# Exploring a nanobody interface with ribosomal silencing factor RsfS

The target is RsfS from Verrucomicrobiota: MANKPTRSHDPETLRVLSAIRAALEDKKAEDIVMLDVGEKSSITNYLVLATGTSEPHLRALRIEVDRVLDETGTEILGRDAEPGSGWVVVDAFDIMVHVFLPEMRAHYQIERLWGDAAALSAEEVGASLR

The starting binder is a 125-residue nanobody: QVQLVESGGGLVQAGGSLRLSCAASGRTSGILTMGWFRQAPGKEREFVAAITRSGGSTYYADSVKGRFTISRDNAKNTVYLQMNSLKPEDTAVYYCAAFLTLSERRFTPENVAYWGQGTQVTVSS

Predicted complex (target, then binder):
């Protein structure tokens, strides 16, 4: 596991996930899903998936994710955010955030790669906010 | 569940060019970056080049910058490595590699999710 982060369910990680979810909700992202993939992935521990309605909306969502990661001291290791692609990815090592246009999300169905992964409940993450 | 198939290797004289192809099939939707490693006899696999899924970012080892160009055709799910101005030290088996990460720091053999079987490139003097 040379490059896989140490998996953690500690309060700080949940706080970062909660902040990301809150930012996505505030900017009206749809179908937000958070998955604990630590048992199945050699690369990351959590996936955050969301749907935006247009290219400008994807950009706004990515900017908000960037802001939350910066404010929480979470390093961003890479992005794939080309305008017009319909699919934005932010790689934050322990957390990967994917935001799609609806047609791209339906086409690629990335959730199916992790069908056995435990979804983080809104209660688990949302309850840690107020 | 993912197969990577390389093609385009062969024998070429120094100063020449080759174009390698890597076609990906199977459950490829989780692949965020594809690229190439190479292994010369008696050496470890070394990173050559990588390109993100969208094609928006490319990365190159210093030894190949300016001579090699990576590109992709998403309709064909295929990545290409155009190798120009080839030198004898470019002789190696070239392996297609797929990553589930976007981080350049993690473009190492240990983090490759799927490997191709490799294609031989031989550059003669």
């Amino acid at each position: 596991m040379a490059n896989k982060p140490t998996r953690s369910h500690d309060p700080e990680t949940l706080r970062v996930l909660s902040a990301i979810r809150a930012a996505l909700e505030d900017k009206k992202a749809e179908d937000i899903v958070m998955l604990d993939v630590g048992e199945k992935s050699s690369i990351t521990n959590y996936l955050v998936l969301a749907t935006g309605t247009s290219e400008p909306h994807l950009r706004a969502l990515r900017i908000e994710v960037d802001r939350v990661l910066d404010e929480t001291g979470t390093e961003i290791l890479g992005r794939d955010a080309e305008p017009g692609s319909g699919w934005v990815v932010v790689d934050a090592f322990d957390i990967m955030v994917h935001v799609f246009l609806p047609e791209m999300r339906a086409h690629y169905q990335i959730e199916r790669l992790w069908g056995d992964a435990a979804a983080l409940s809104a209660e688990e993450v949302g309850a840690s906010l107020r | 569940q993912v197969q990577l198939v390389e093609s385009g290797g062969g024998l070429v004289q120094a100063g020449g060019s080759l174009r390698l192809s890597c076609a990906a099939s199977g459950r490829t939707s989780g692949i965020l970056t594809m690229g190439w490693f190479r292994q010369a006899p008696g050496k470890e696999r070394e990173f050559v080049a990588a390109i993100t899924r969208s094609g928006g970012s490319t990365y190159y080892a210093d030894s190949v910058k300016g001579r090699f160009t990576i590109s992709r055709d998403n309709a064909k799910n295929t990545v290409y490595l155009q190798m120009n101005s080839l030198k004898p030290e470019d002789t190696a088996v070239y392996y297609c590699a797929a990553f589930l990460t976007l981080s350049e720091r993690r473009f190492t053999p240990e983090n490759v999710a799927y490997w191709g079987q490799g294609t031989q490139v031989t550059v003669s003097s």

The site centers on the target's strands, where acidic D80 and D91 lie among hydrophobic L77, W87, V89 and M96. The target's loops add I43, E82 and F93, and a helical region adds Y108 and L113. The nanobody reaches this surface with its three binding loops, CDR1, CDR2 and CDR3. Numbering is sequential along each chain and follows no antibody scheme.

All structures and binding effects here are computed, not measured, and may be mistaken. Each variant is built on and compared with the current lead, initially the starting nanobody.

## G to K at position 56 and S to L at position 103

Binder G56 in CDR2 grazes target E82, while S103 in CDR3 rests against target L77. What happens when they become lysine and leucine?

Prediction: Predicted affinity falls sharply, and the starting nanobody remains the lead. No reliable bound arrangement emerges, so contacts cannot show which substitution is responsible.

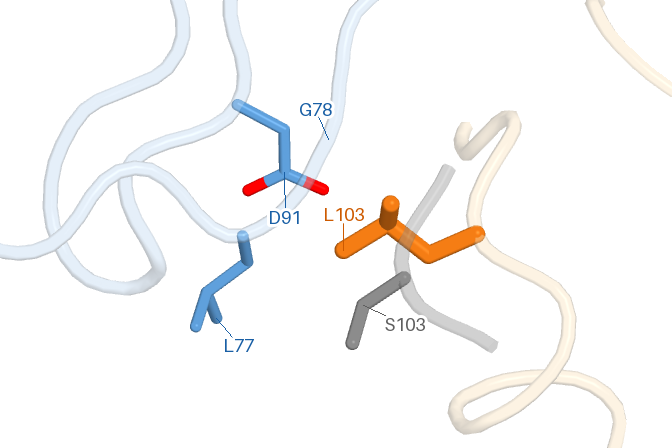
S to L at position 103 near target L77, G78 and D91, with the old side chain gray, the new one orange and target residues blue. Each close-up shows one of several predicted models, with close polar atoms joined by dashes; the description keeps to bonds found in a majority of the models.

## S to R at position 103

Binder S103 touches target L77. How does a long, positively charged arginine fare in its place?

Prediction: The variant is set aside because predicted affinity falls. Arginine touches target L77 and F93, forms a salt bridge with D91 and hydrogen-bonds to the I43 and F93 backbones. However, binder T101 loses its hydrogen bond to target D91, binder L102 its packing there, and binder R105 its salt bridge to target E75. The larger side chain may gain contacts at its neighbors' expense.

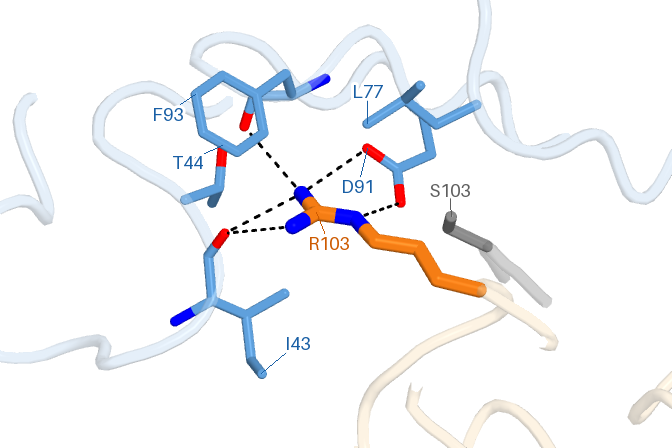
S to R at position 103, with target I43, L77, D91 and F93.

## S to A at position 29 and T to G at position 101

Binder S29 in CDR1 touches target Y108 and hydrogen-bonds to its backbone, while T101 in CDR3 hydrogen-bonds to target D91. What follows from removing both hydroxyl groups?

Prediction: Predicted affinity falls, and neither substitution is kept. A29 has no stable contact, G101 only brushes target D91, and the nanobody shifts, bringing its L100 against target W114. Either lost hydrogen bond could contribute.

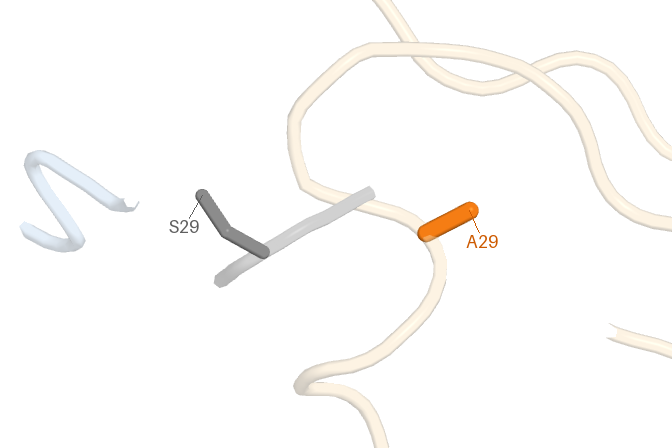
S to A at position 29, with the old binder overlaid on the new pose and no target residue near enough to draw.

## R to K at position 53 and L to F at position 102

Binder R53 in CDR2 forms a salt bridge with target D80, lies against W87 and hydrogen-bonds to its backbone. Binder L102 in CDR3 covers target G78, R79, D80, V89 and D91. How do substitutions that preserve charge and hydrophobicity perform?

Prediction: There is a steep fall in predicted affinity, so the lead stands. The complex cannot be modelled confidently. Side-chain shape may matter at either position, but the two effects cannot be separated.

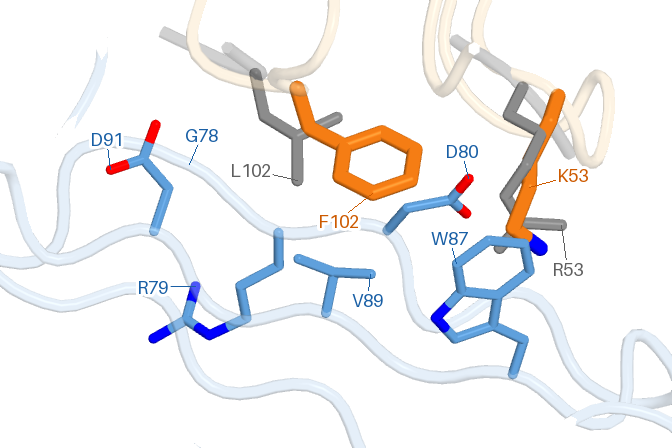
L to F at position 102 and R to K at position 53, with target G78, R79, D80, W87, V89 and D91.

## L to I at position 102

Besides covering that strand patch, binder L102 hydrogen-bonds to target D91 through its backbone. What does moving its side-chain branch closer to the backbone do?

Prediction: Predicted affinity rises, and this variant becomes the current lead. I102 covers the same patch, though without the hydrogen bond. Binder L32 gains contact with target W87 and H98, and binder L100 with target W114. Isoleucine's shape may let the surrounding loops settle more snugly.

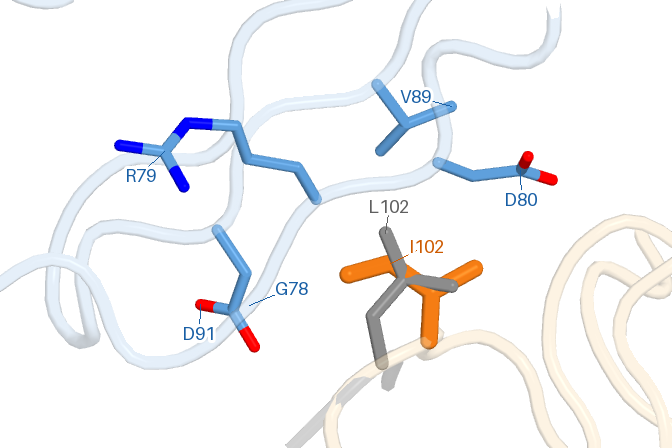
L to I at position 102, with target G78, R79, D80, V89 and D91.

## T to Y at position 52

Binder T52 in CDR2 only just reaches target D80. Does a large aromatic side chain make a difference?

Prediction: Predicted affinity is essentially unchanged, and the lead keeps threonine. Tyrosine lies against target D80, while binder S103 loses a hydrogen bond it makes to target D91 in the current lead. The gain and loss may cancel.

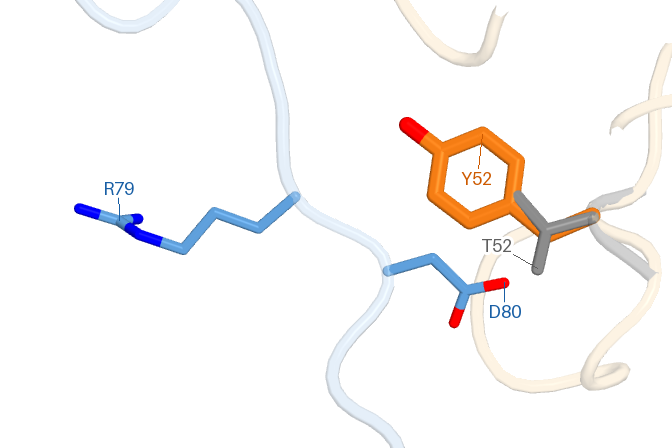
T to Y at position 52, with target R79 and D80.

## L to F at position 32

Binder L32 in CDR1 sits against the rings of target W87 and H98. What if it carries a ring of its own?

Prediction: Predicted affinity falls a long way, so leucine stays. F32 makes no lasting target contact. Binder I31 instead meets target W87, Y108 and L113, and binder S29 loses its hold on Y108. The ring probably fits poorly and rearranges CDR1.

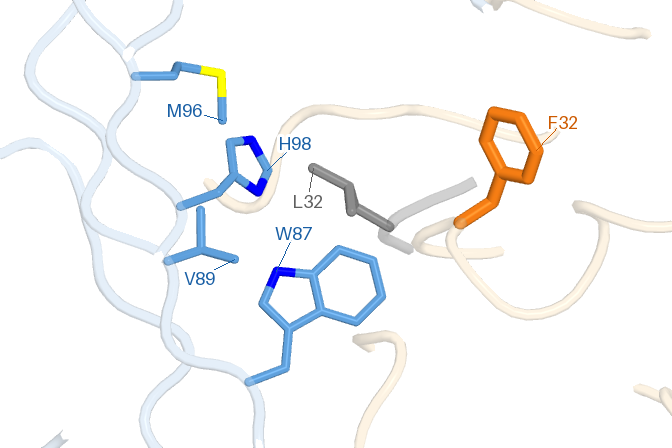
L to F at position 32, with target W87, V89, M96 and H98.

## L to N at position 32

Asparagine is close to leucine in size, but polar. How does it fare where binder L32 meets target W87 and H98?

Prediction: This variant is dropped after a large fall in predicted affinity. No dependable pose is found. A plausible reason is that an amide gives up water at a cost that this largely hydrophobic patch cannot repay.

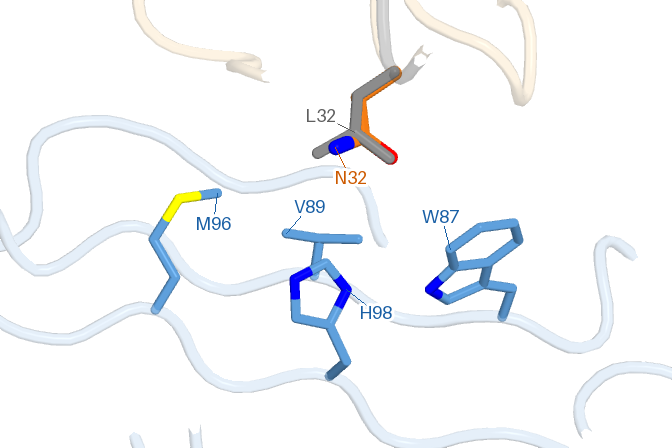
L to N at position 32, with target W87, V89, M96 and H98.

## R to K at position 53 and S to E at position 54

In the current lead's CDR2, R53 rests on target W87, while S54 hydrogen-bonds to target D80 and touches E82. What do lysine and glutamate do together?

Prediction: Predicted affinity falls, leaving the lead unchanged. K53 engages target D80, W87 and V89, including a salt bridge to D80, but E54 merely skims target S85 and Y108. Repulsion of glutamate by acidic D80 and E82 is plausible, although this pair does not isolate it.

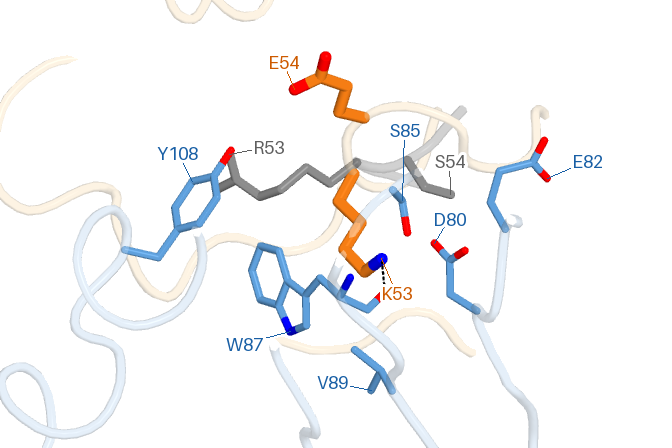
R to K at position 53 and S to E at position 54, with target D80, E82, S85, W87, V89 and Y108.

## S to K at position 54

Binder S54 contacts two acidic target residues, D80 and E82. What is the effect of a positive charge here?

Prediction: Despite the complementary charge, predicted affinity falls sharply, and serine is retained. The nanobody cannot be placed with confidence. This position probably needs serine's small size and short-range hydrogen bond more than it needs a charge.

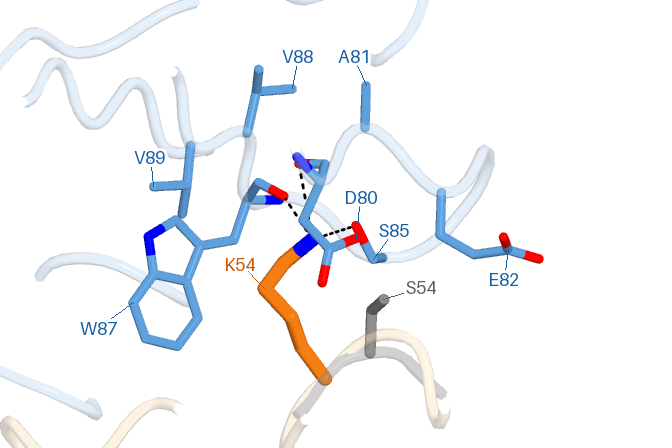
S to K at position 54, with target D80, E82, S85 and W87.

## L to Y at position 32

Tyrosine offers both a ring and a hydroxyl group. What happens when it replaces binder L32 against target W87 and H98?

Prediction: Predicted affinity falls heavily, and the lead stands. There is no trustworthy pose to inspect, but together with the phenylalanine result this suggests too little room for an aromatic ring.

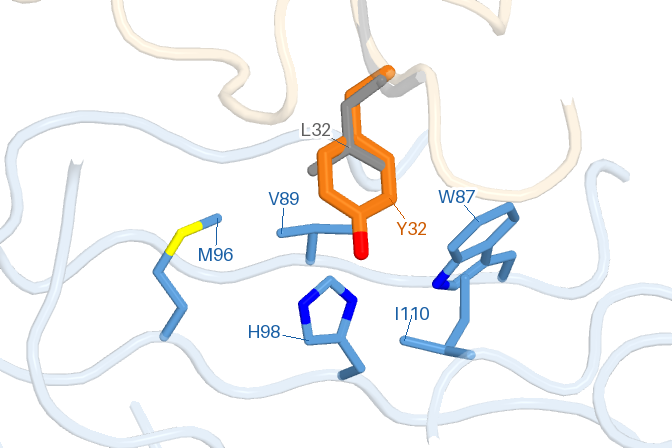
L to Y at position 32, with target W87, V89, M96, H98 and I110.

## R to W at position 53

Binder R53 lies along target W87. How does a second tryptophan behave beside the target's own?

Prediction: Arginine stays, because predicted affinity falls. W53 finds no consistent partner, binder S29 loses target Y108, and binder S54 loses target E82. Binder T52 gains a hydrogen bond to target D80, but the rigid ring appears to disturb both CDR1 and CDR2.

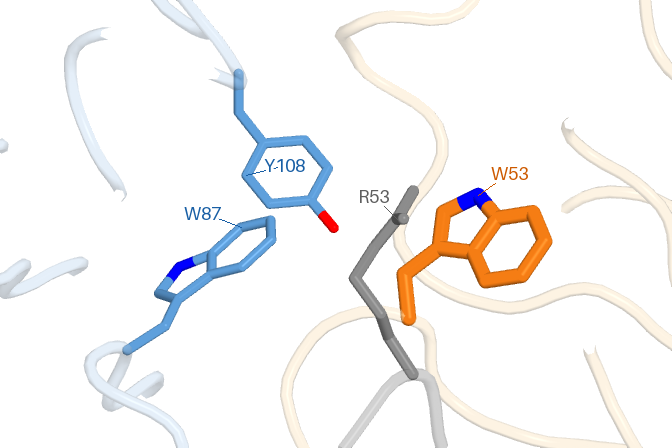
R to W at position 53, with target W87 and Y108.

## L to P at position 32

Proline is nonpolar and more compact than leucine. What does it do in place of binder L32, next to target W87 and H98?

Prediction: Predicted affinity falls steeply, and the substitution is discarded. No convincing complex is obtained. Proline may constrain the CDR1 backbone while lacking leucine's reach.

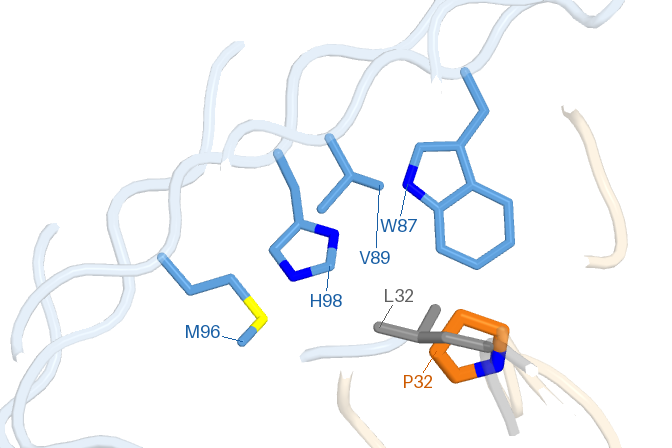
L to P at position 32, with target W87, V89, M96 and H98.

## R to Y at position 53

Tyrosine has a smaller ring system than tryptophan. How does it compare with binder R53 as a partner for target W87?

Prediction: Relative to the current lead, predicted affinity falls, so arginine remains. Y53 touches target W87 and Y108, yet binder S29 again loses Y108 and binder S54 loses target E82. These shared losses suggest that both aromatics unsettle neighboring contacts.

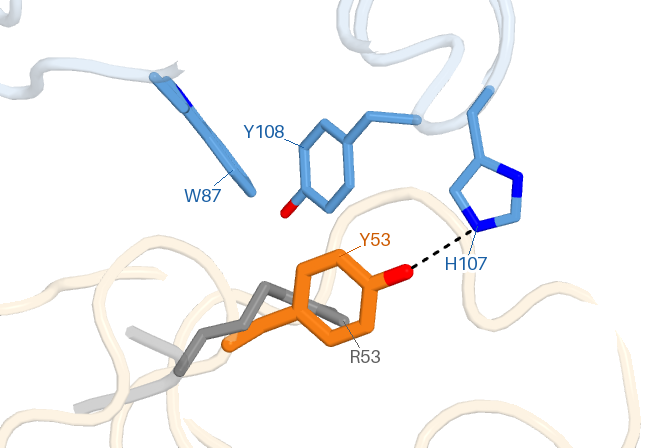
R to Y at position 53, with target W87, H107 and Y108.

## S to L at position 29 and R to K at position 106

Binder S29 hydrogen-bonds to the backbone of target Y108. In CDR3, R106 lies against target I43 and F93, hydrogen-bonds to both backbones and forms a salt bridge with D91. What comes of replacing both binder residues?

Prediction: A large fall in predicted affinity rules out the pair, and the binding geometry is uncertain. Leucine lacks serine's hydroxyl, and lysine cannot spread hydrogen bonds as widely as arginine, so either substitution could be responsible.

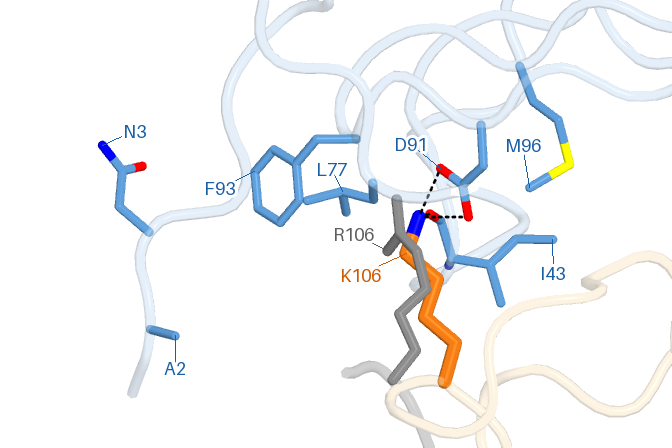
R to K at position 106, with target I43, L77, D91 and F93.

## T to A at position 101 and R to S at position 105

In the binder's CDR3, T101 touches target I43 and hydrogen-bonds to D91, while R105 forms a salt bridge with target E75. What happens when both side chains shrink?

Prediction: Predicted affinity rises, and both substitutions join I102 in the current lead. A101 only grazes target I43, and S105 only grazes target L77. The contacts do not explain the gain, and neither substitution can be credited alone.

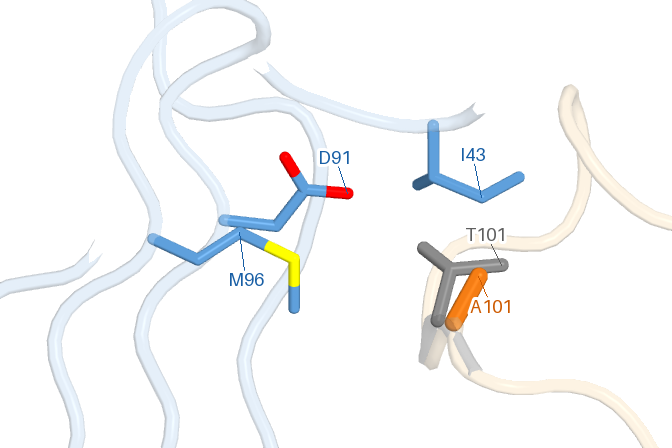
T to A at position 101, with target I43, D91 and M96.

## S to G at position 103

Binder S103 now touches target L77 and hydrogen-bonds to D91 and the G78 backbone. What does removing its side chain do?

Prediction: Glycine enters the current lead as predicted affinity rises. G103 has only slight contact with target L77 and G78, and binder I102 no longer packs against target D91. However, binder L32 gains target V89, while binder T52 meets target D80 and the binder's R53 backbone hydrogen-bonds to it. A smaller, more flexible residue may let the other loops seat better.

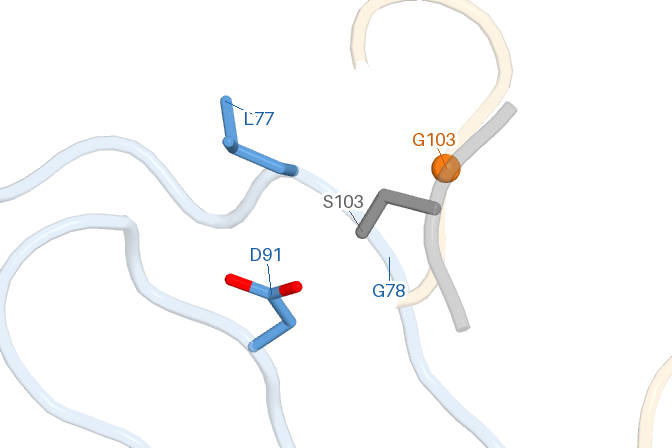
S to G at position 103, with target L77, G78 and D91.

## S to K at position 57

Binder S57 in CDR2 lightly brushes target R79. What results from placing lysine near this positive residue?

Prediction: Predicted affinity holds about level, and the lead keeps serine. K57 makes no persistent target contact, so it probably points into solvent.

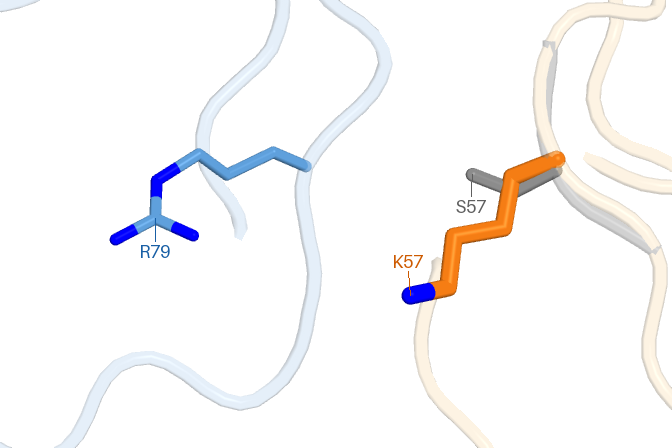
S to K at position 57, with target R79.

## The resulting nanobody

The best design overall carries T to A at position 101, L to I at position 102, S to G at position 103 and R to S at position 105, all in CDR3. Its predicted affinity is far above the starting nanobody's, and its interface is modelled with confidence.

Its sequence is: QVQLVESGGGLVQAGGSLRLSCAASGRTSGILTMGWFRQAPGKEREFVAAITRSGGSTYYADSVKGRFTISRDNAKNTVYLQMNSLKPEDTAVYYCAAFLAIGESRFTPENVAYWGQGTQVTVSS

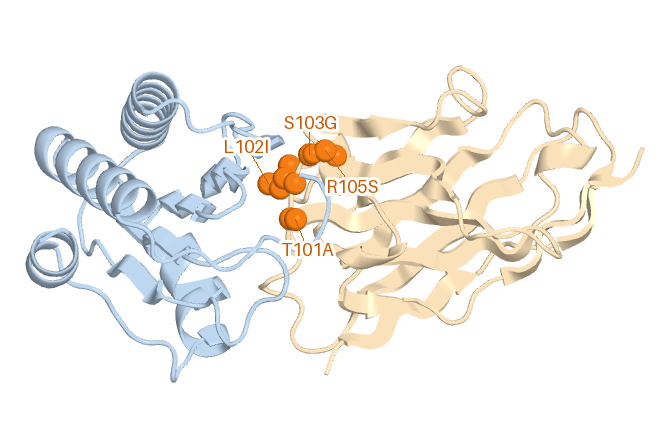
The whole final complex, with the target pale blue, the binder pale orange and side chains that differ from the start as orange spheres.

## What RsfS wants from a binder

The predictions favor branched aliphatic side chains on the target's strands: isoleucine at binder position 102 over target G78, R79, D80 and V89, and leucine at position 32 against target W87, V89 and H98.

Polar contacts surround these anchors in the favored design. Binder S54 hydrogen-bonds to target D80, binder R53 lies along target W87, and binder R106 links target I43, D91 and F93. Binder S29 holds the backbone of target Y108. The case for S29 and R106 is less direct, since neither is changed alone.

The predictions also favor small residues around binder I102: glycine at 103, and alanine at 101 paired with serine at 105. They disfavor aromatics, asparagine or proline at 32, aromatics at 53, lysine at 54 and arginine at 103. On this surface, predicted affinity seems to depend more on how the loops fit together than on the contacts any single side chain adds.